Side-chain swaps in an antibody Fv against a Streptomyces phosphopantetheine-binding protein

The starting design was an antibody Fv that sat with its three heavy-chain CDR loops against a largely helical face of a phosphopantetheine-binding protein from Streptomyces. All structures and binding outcomes described here were computed, and none was checked by experiment.

Target sequence: MNTEAPRSADEIRAAVAALISPEPEDIPDHANLVLLGLTSLDLMRLSGRWRRGGIPVKFESLVADPTIEGWVRHVAAVTADS

Starting design: VH: QVQLQESGPGLVKPSETLSLTCTVSGFSITDDLWHWVRQAPGKGLEWLGVIAMNGFTSYNTPFTSRLTISVDTSKNQFSLKLSSVTAADTAVYYCAREDLRTLDHWGQGTLVTVSS VL: EIVLTQSPDFQSVTPKEKVTITCRASQSVSSNLHWYQQKPDQSPKLLIKHASTLESGIPSRFSGSGSGTDFTLTINSLEAEDAATYYCQQSYTTLSTFGQGTKLEIK

Predicted structure:
């Protein structure tokens, strides 16, 4: 079982930086991650990893608000419902 | 734990279609990306292609006209079909799971020999 | 297609020696370069991900460095069990490629 399941802005930023940038601090919380270079495959990659780690993220929610802060809110919402 | 197992005929005649299935256990095949890689005897690794759960595929350039990768979520399997095979297609075929652009779990591989 | 060229193709090495293997990409792959170890009759095993991150369970004598086009895998004090073939892989594009491999043998 994969236990890497990010919940904070910094944890989510680190996961995104692994895919599109070597420097996590270069990703603002409000920036559109698709415009920064995340592809639809990358969103599927992140969704799969986080679901395996026990966070039941919804792919459509990641697509609808592709920002660090938006994803923090989504992770909080789906973990609160469990 | 994730386990991947390739299955299919070990011998295929020239000009026919090579068909393999990878059975995944320990995880659902959904939400992941799944790859095929091959290795001819005594040679290096050759990436063949990838499939995502939404049906997206990408194939290595020499194979775009002959290769089809498909997924069957109800059986937790993904498959490879390679048409019009020749002796050059003799290889060990591996299936693999992707995690964040890396191939972190591999099947044990299955040898497919193309011979008349 | 992004071509990965490894150097050397083959190296005969002595235990405890520091070993360096290089991988050069035909165009930038940023940090999307990964290293695999394959022992005879075994499946490849992921060693280094994203140029420099050690996969869980891999000994700390392995390390990776580089970005862009030039990458290095280092084995810092070789052990006999490290005799294997090593491959780099880029996943920067949806058309992934492997290097041709570097075989290490024990003297």
């Amino acid at each position: 079982m994969n236990t890497e399941a990010p919940r904070s802005a910094d944890e989510i930023r680190a996961a995104v930086a692994a895919l599109i940038s070597p420097e996590p601090e270069d990703i603002p919380d409000h920036a559109n991650l698709v415009l920064l270079g995340l592809t639809s495959l990358d969103l599927m990659r992140l969704s799969g990893r986080w679901r395996r780690g026990g966070i039941p993220v919804k792919f459509e929610s990641l697509v609808a608000d592709p920002t660090i802060e938006g994803w923090v809110r989504h992770v909080a919402a789906v973990t609160a419902d469990s | 734990q994730v386990q991947l197992q390739e299955s299919g005929p070990g011998l295929v005649k020239p000009s026919e279609t090579l068909s393999l299935t990878c059975t995944v256990s320990g995880f659902s095949i959904t939400d992941d990306l799944w790859h095929w890689v091959r290795q001819a005897p005594g040679k290096g690794l050759e990436w063949l292609g990838v499939i995502a759960m939404n049906g997206f595929t990408s194939y290595n350039t020499p194979f775009t006209s002959r290769l089809t990768i498909s997924v069957d979520t109800s059986k937790n399997q993904f498959s490879l079909k390679l048409s019009s095979v020749t002796a050059a297609d003799t290889a060990v075929y591996y299936c693999a799971r992707e995690d964040l652009r890396t191939l972190d779990h591999w099947g044990q591989g299955t040898l497919v020999t193309v011979s008349s | 297609e992004i071509v990965l060229t490894q150097s050397p193709d083959f190296q005969s090495v002595t235990p405890k020696e520091k070993v360096t293997i290089t991988c050069r990409a035909s165009q930038s792959v940023s940090s999307n370069l990964h290293w695999y170890q394959q022992k005879p009759d075994q499946s490849p095993k992921l060693l280094i991900k994203h140029a420099s991150t050690l996969e869980s369970g891999i000994p700390s004598r392995f390390s990776g460095s580089g970005s862009g086009t030039d990458f290095t895998l280092t084995i810092n004090s070789l052990e006999a069990e490290d005799a294997a073939t090593y491959y780099c892989q880029q996943s920067y594009t949806t058309l992934s490629t492997f290097g041709q491999g570097t075989k290490l043998e024990i003297k």

Binder residues carry the prefix H: (heavy) or L: (light), target residues carry none, and numbering is sequential along each chain. Acidic binder residues formed salt bridges with a cluster of target arginines: H:Asp31 with Arg51, H:Asp32 with Arg52, H:Glu98 with Arg45, and H:Asp99 with Arg49 and Arg52. H:Arg101 paired with Asp42 and joined H:Leu100 against Leu19, while CDR-H2 covered Leu41 and Met44.

Round 1 combined H:Asp32Arg and H:Phe56Tyr, and with both in place the binder was predicted to fall far short of the starting design. No reliable pose emerged. The first swap put a positive charge where H:Asp32 had paired with Arg52, a plausible source of repulsion, but the hydroxyl added to the ring touching Leu41 may also have mattered.

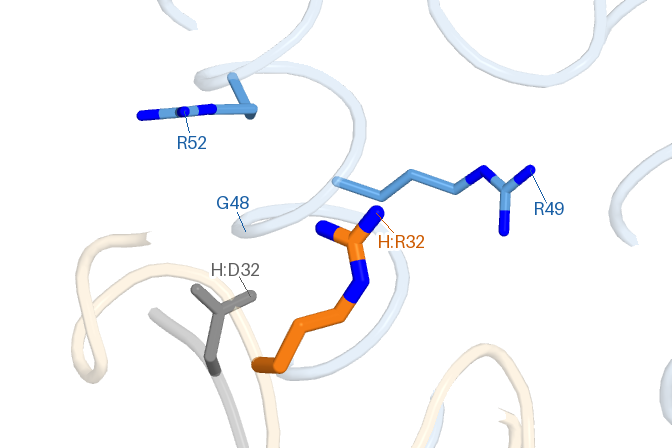
H:Asp32Arg near Gly48, Arg49 and Arg52, with the old side chain in gray, the new one in orange and target residues in blue. These views use one predicted model apiece and draw its polar contacts as dashes; the text follows the consensus of the predictions, so the two can differ.

In round 2, the H:Asp99Met variant lost on predicted affinity to the working design, still the starting sequence. It could not be placed with confidence. Uncharged methionine cannot replace this CDR-H3 aspartate's salt bridges to Arg49 and Arg52, which probably explained the loss.

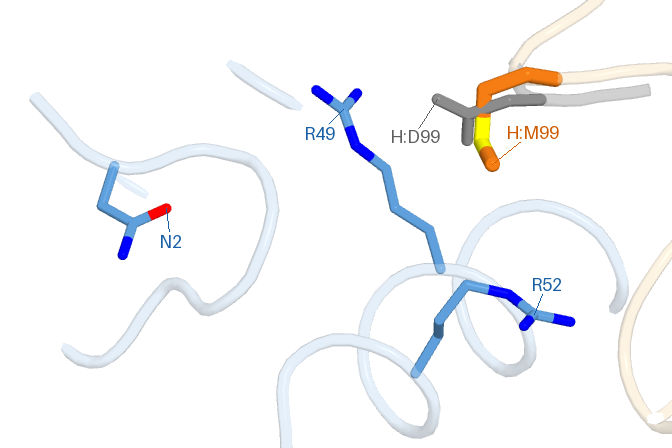
H:Asp99Met with target residues Asn2, Arg49 and Arg52.

When edited by H:Leu33Tyr and L:Thr94Val in round 3, the binder was expected to bind much less strongly. H:Leu33 had rested on Arg45, and L:Thr94 had only grazed Leu41. Tyrosine may have crowded the interface, but two swaps and an uncertain pose left the cause open.

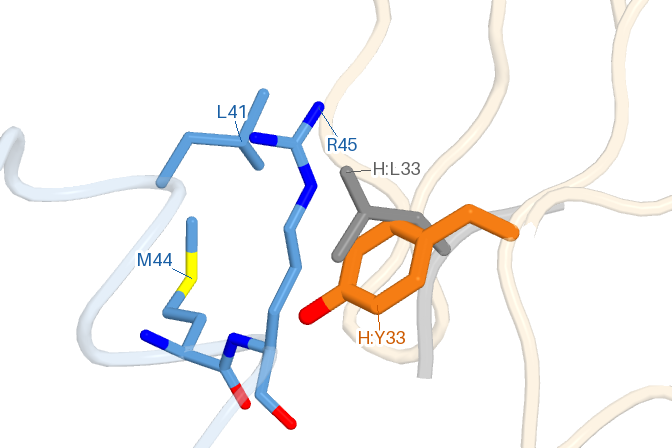
H:Leu33Tyr with target residues Leu41, Met44 and Arg45.

Relative to the working design, H:Glu98Arg and H:Arg101Lys in round 4 made a poorer predicted binder, with no dependable pose. Arginine at H:98 would confront Arg45 with its own charge, and lysine might not reproduce the hold of H:Arg101 on Asp42 and Leu19. Either could have contributed.

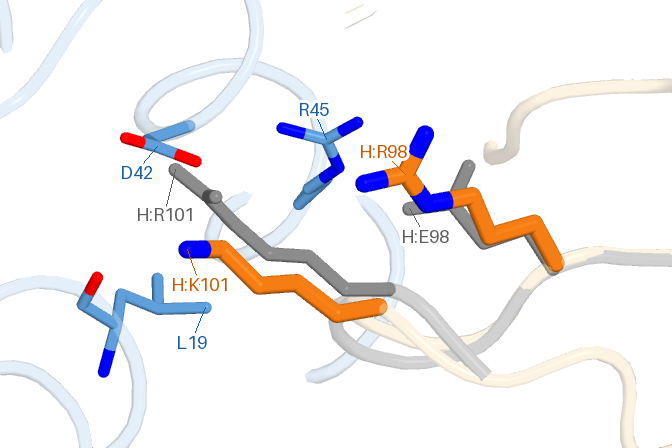
H:Glu98Arg and H:Arg101Lys laid onto the earlier pose, beside Leu19, Asp42 and Arg45.

With H:Glu98Asp and L:Ser31Lys in place in round 5, the binder was predicted to outbind the working design by a wide margin. The shorter acid kept both the packing and the salt bridge with Arg45, and the CDR-L1 lysine brushed Ser21 where serine had made no steady contact. These small differences did not explain so large a gain. Both swaps were carried forward.

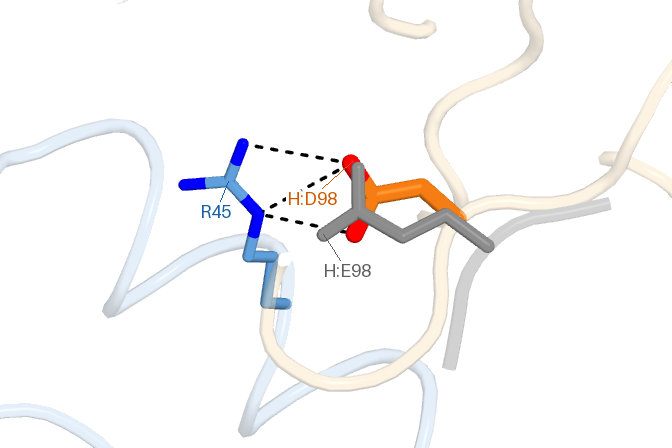
H:Glu98Asp beside target residue Arg45.

Against this new working design, the H:Asn54Phe variant of round 6 won on computed affinity and was kept. Asparagine had lain against Met44, whereas phenylalanine also reached Phe59, as did its neighbour H:Met53. The tip of CDR-H2 apparently benefited from covering this hydrophobic patch with nonpolar side chains.

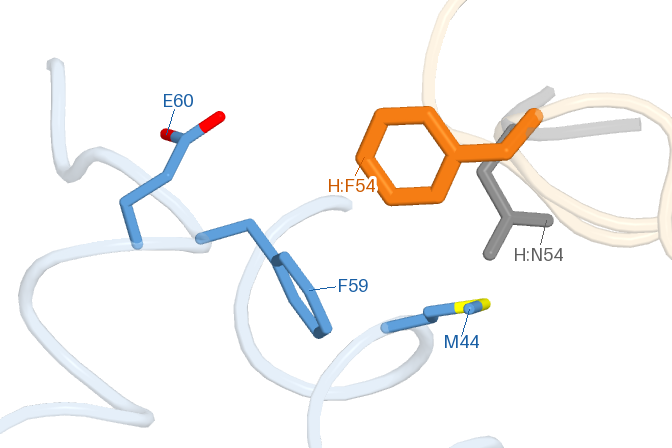
H:Asn54Phe with target residues Met44, Phe59 and Glu60.

Given H:Leu33Phe and H:Asp98Asn in round 7, the binder was expected to bind far more weakly. Its pose changed. H:Leu33 had touched Leu41, Met44 and Arg45, but phenylalanine met Val34 and Gly37, and asparagine had no stable contact to replace the Arg45 salt bridge. Added bulk, lost charge or both may have displaced the Fv.

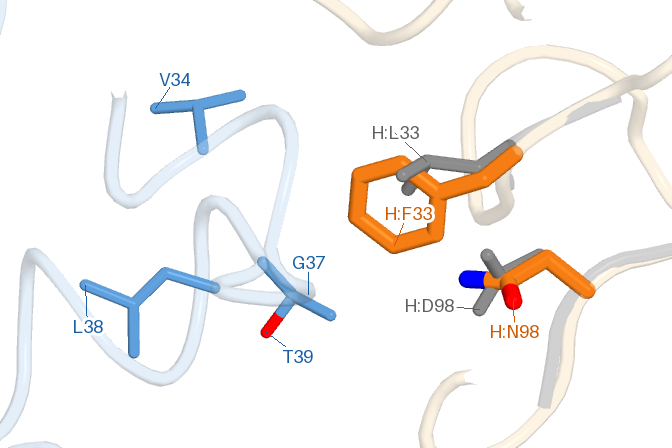
H:Leu33Phe and H:Asp98Asn near Val34, Gly37, Leu38 and Thr39, with the old binder laid onto the new pose.

In round 8, H:Arg97Trp made a binder predicted to be about equivalent to the working design, and it was not adopted. Tryptophan still lay against Arg52 and removed a like-charge pairing with it, but H:Asp31 lost its packing against Arg51. The effects may have cancelled.

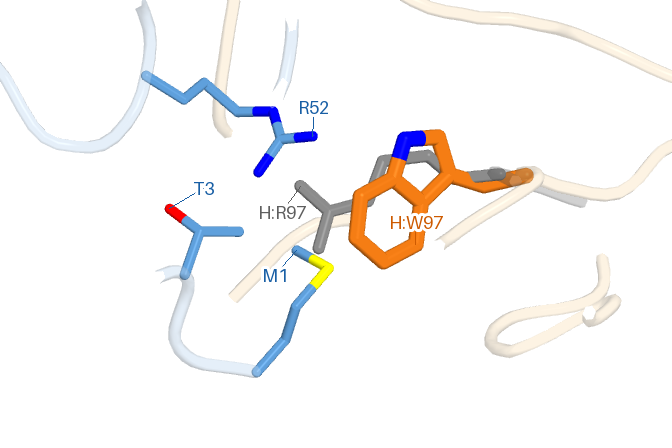
H:Arg97Trp with target residues Met1, Thr3 and Arg52.

With H:Gly55Asp and the reversion L:Lys31Ser in round 9, the modelled binder roughly matched the working design, which was retained. Neither residue at H:55 engaged the target steadily. L:Lys31 had skimmed Ser21 and Glu23, while serine skimmed Pro22, and L:His50 traded packing against Ala18 for a hydrogen bond to its backbone. The tie hinted that the lysine was dispensable, although the second swap prevented a clean test.

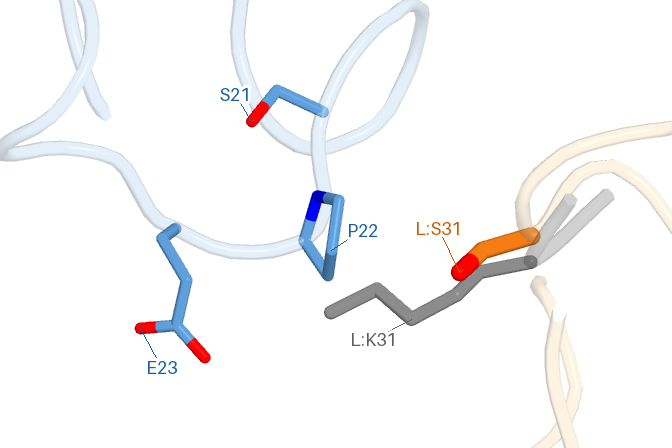
L:Lys31Ser with target residues Ser21, Pro22 and Glu23.

Against the working design, the H:Met53Asp variant of round 10 lost on predicted affinity. Aspartate gave up methionine's contacts with Met44 and Phe59, consistent with a short, charged group being ill suited to that patch. H:Phe54 also left Phe59 and H:Asp32 stopped packing against Arg52, although H:Ala52 gained contact with Met44.

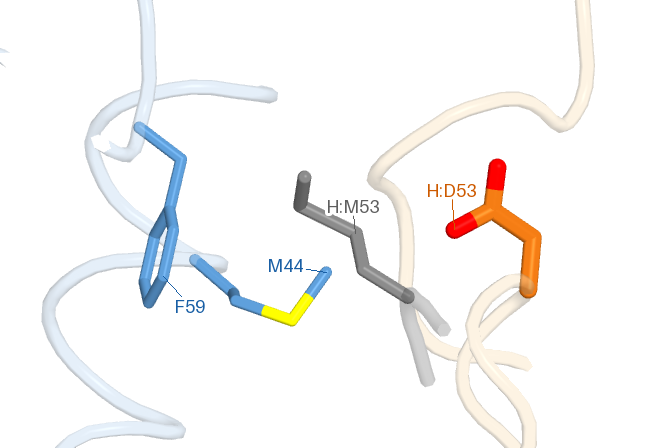
H:Met53Asp with target residues Met44 and Phe59.

When H:Met53Phe was introduced in round 11, the binder was expected to bind less strongly. Although hydrophobic, the ring found no lasting contact, and packing was lost between H:Asp31 and Arg51, H:Leu33 and Met44, and H:Phe54 and Phe59. A rigid ring seemingly could not fit where flexible methionine had.

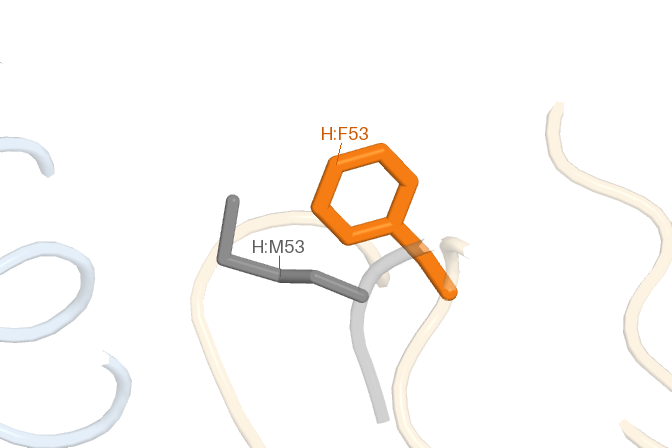
H:Met53Phe with the old binder laid onto the new pose and no target residue near enough to draw.

Relative to the working design, H:Met53Ser in round 12 gave a poorer predicted binder. Serine made no steady contact, and H:Phe54 again parted from Phe59. The three swaps at H:53 together suggested that methionine's long, pliable, nonpolar chain both reached the patch and helped seat its neighbour.

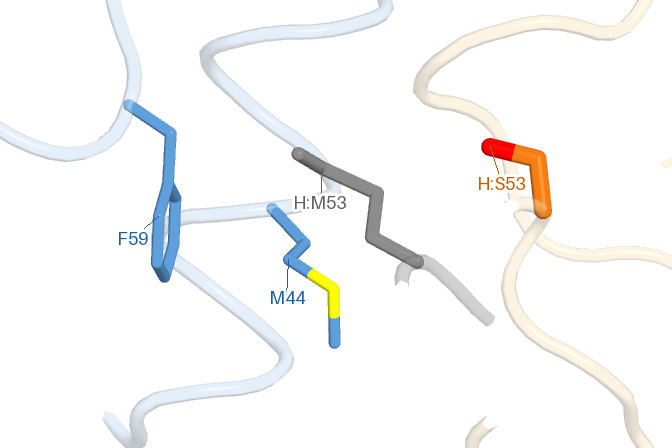
H:Met53Ser with target residues Met44 and Phe59.

With H:Asp31Glu and H:Arg101Asp in place in round 13, the binder was predicted to underperform the working design severely, and its pose was unresolved. The first swap lengthened the acid paired with Arg51. The second turned the partner of Asp42 negative and removed the long chain lying on Leu19 and Arg45. That looked more disruptive, but it was not tested alone.

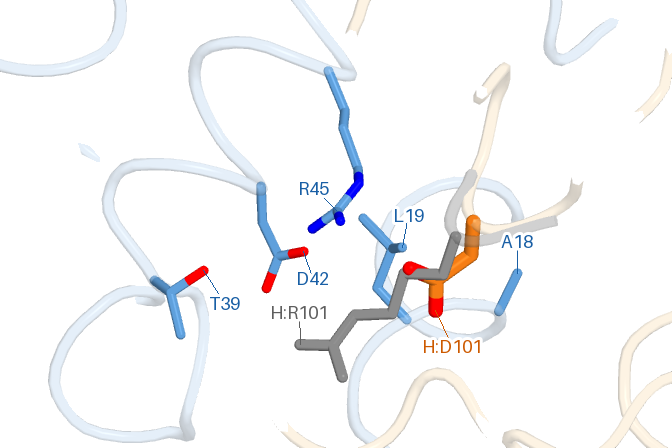
H:Arg101Asp laid onto the earlier pose, among Ala18, Leu19, Thr39, Asp42 and Arg45.

In round 14, the H:Leu33His variant lost heavily to the working design on computed affinity. Histidine kept leucine's contacts with Met44 and Arg45 but not Leu41, and H:Met53 came away from Phe59. A polar ring was probably a poor match for this partly hydrophobic site.

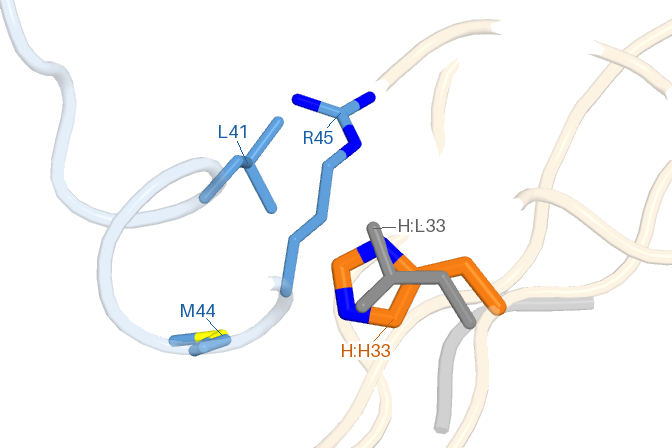
H:Leu33His with target residues Leu41, Met44 and Arg45.

Edited by H:Leu33Val in round 15, the binder was expected to bind more strongly, and it became the working design. Valine preserved the contacts with Leu41, Met44 and Arg45. H:Ala52 and H:Phe56 gained packing against Met44, while H:Phe54 lost it. The smaller aliphatic side chain may have let CDR-H2 settle more snugly on the helix.

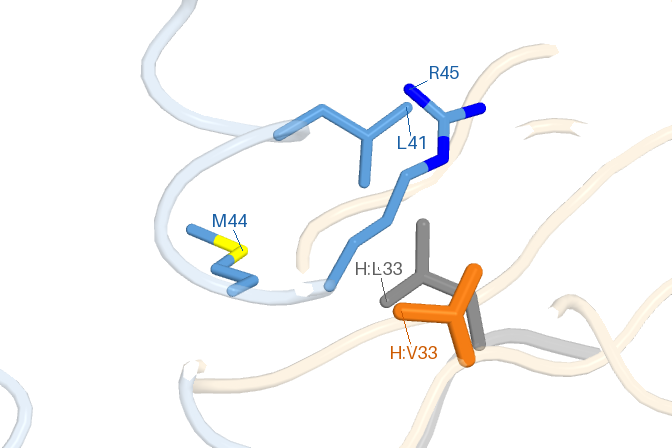
H:Leu33Val with target residues Leu41, Met44 and Arg45.

Relative to that design, H:Asp99Tyr in round 16 made a weaker predicted binder. Tyrosine only brushed Thr3 and Arg49, and losing the salt bridges to Arg49 and Arg52 presumably outweighed relief from the like charge of Glu4. H:Asp32 lost its packing against Arg52, and H:Met53 exchanged Phe59 for Ser47. New contacts from H:Val50 to Leu41 and from H:Arg101 to the Leu19 backbone did not compensate.

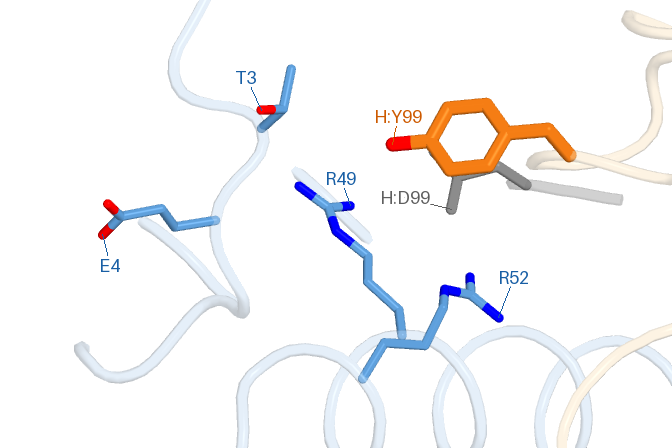
H:Asp99Tyr with target residues Thr3, Glu4, Arg49 and Arg52.

With H:Asp98Gln in place in round 17, the binder was predicted to roughly match the working design, and the swap was not kept. The Arg45 salt bridge vanished, and glutamine hydrogen-bonded to the backbone of Leu35 and Leu36 in a different pose. The tie therefore did not show that the charge was unnecessary in the original one.

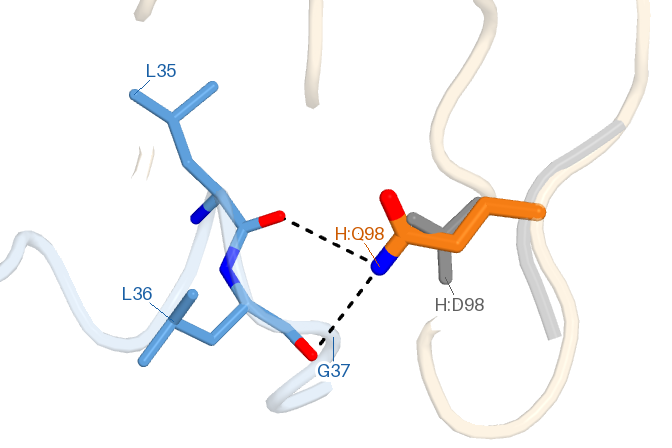
H:Asp98Gln near Leu35, Leu36 and Gly37, with the old binder laid onto the new pose.

Against the working design, the L:Thr94Met variant of round 18 about tied on predicted affinity and was set aside. In CDR-L3, methionine rested against Leu41, which threonine had scarcely reached, but H:Ala52 lost Met44, perhaps offsetting the added contact.

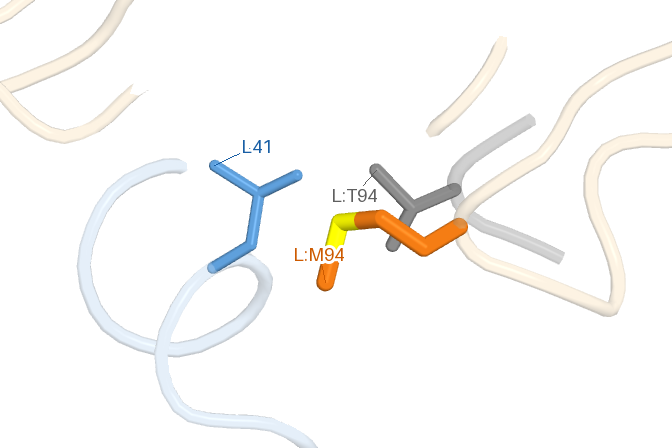
L:Thr94Met beside target residue Leu41.

The best design overall was that of round 15, carrying H:Leu33Val, H:Asn54Phe, H:Glu98Asp and L:Ser31Lys. It was predicted to bind far better than the starting design, through a confidently modelled interface. In that model the light chain also took part: L:Lys31 formed a salt bridge with Glu23, L:Ser30 hydrogen-bonded to Ser21, and L:Asn32 to the backbone of Leu19.

Final design: VH: QVQLQESGPGLVKPSETLSLTCTVSGFSITDDVWHWVRQAPGKGLEWLGVIAMFGFTSYNTPFTSRLTISVDTSKNQFSLKLSSVTAADTAVYYCARDDLRTLDHWGQGTLVTVSS VL: EIVLTQSPDFQSVTPKEKVTITCRASQSVSKNLHWYQQKPDQSPKLLIKHASTLESGIPSRFSGSGSGTDFTLTINSLEAEDAATYYCQQSYTTLSTFGQGTKLEIK

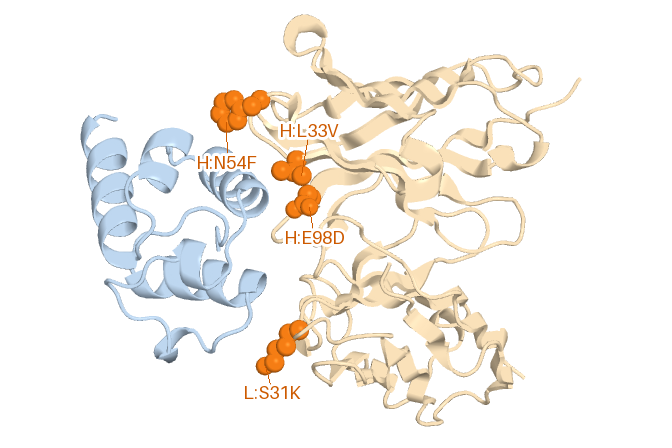
The whole final complex, with the target in pale blue, the binder in pale orange and side chains that differ from the start as orange spheres.

Overall, the predictions favored a binder that met the target's arginines with acids and its hydrophobic patch with well-fitted nonpolar groups. The charged contacts came from aspartates at H:31, H:32, H:98 and H:99, facing Arg45, Arg49, Arg51 and Arg52, and from H:Arg101 opposite Asp42, with the clearest single-swap evidence at H:99. Over Leu41, Met44 and Phe59, the preferred side chains were a small aliphatic valine at H:33, a flexible methionine at H:53 and an aromatic phenylalanine at H:54. The predictions argued against rings at H:33 and against replacing H:Met53 or H:Asp99. Charge reversals at H:32, H:98 and H:101 also fared poorly, though each came with a second swap, while extra contact at L:94 brought no predicted gain.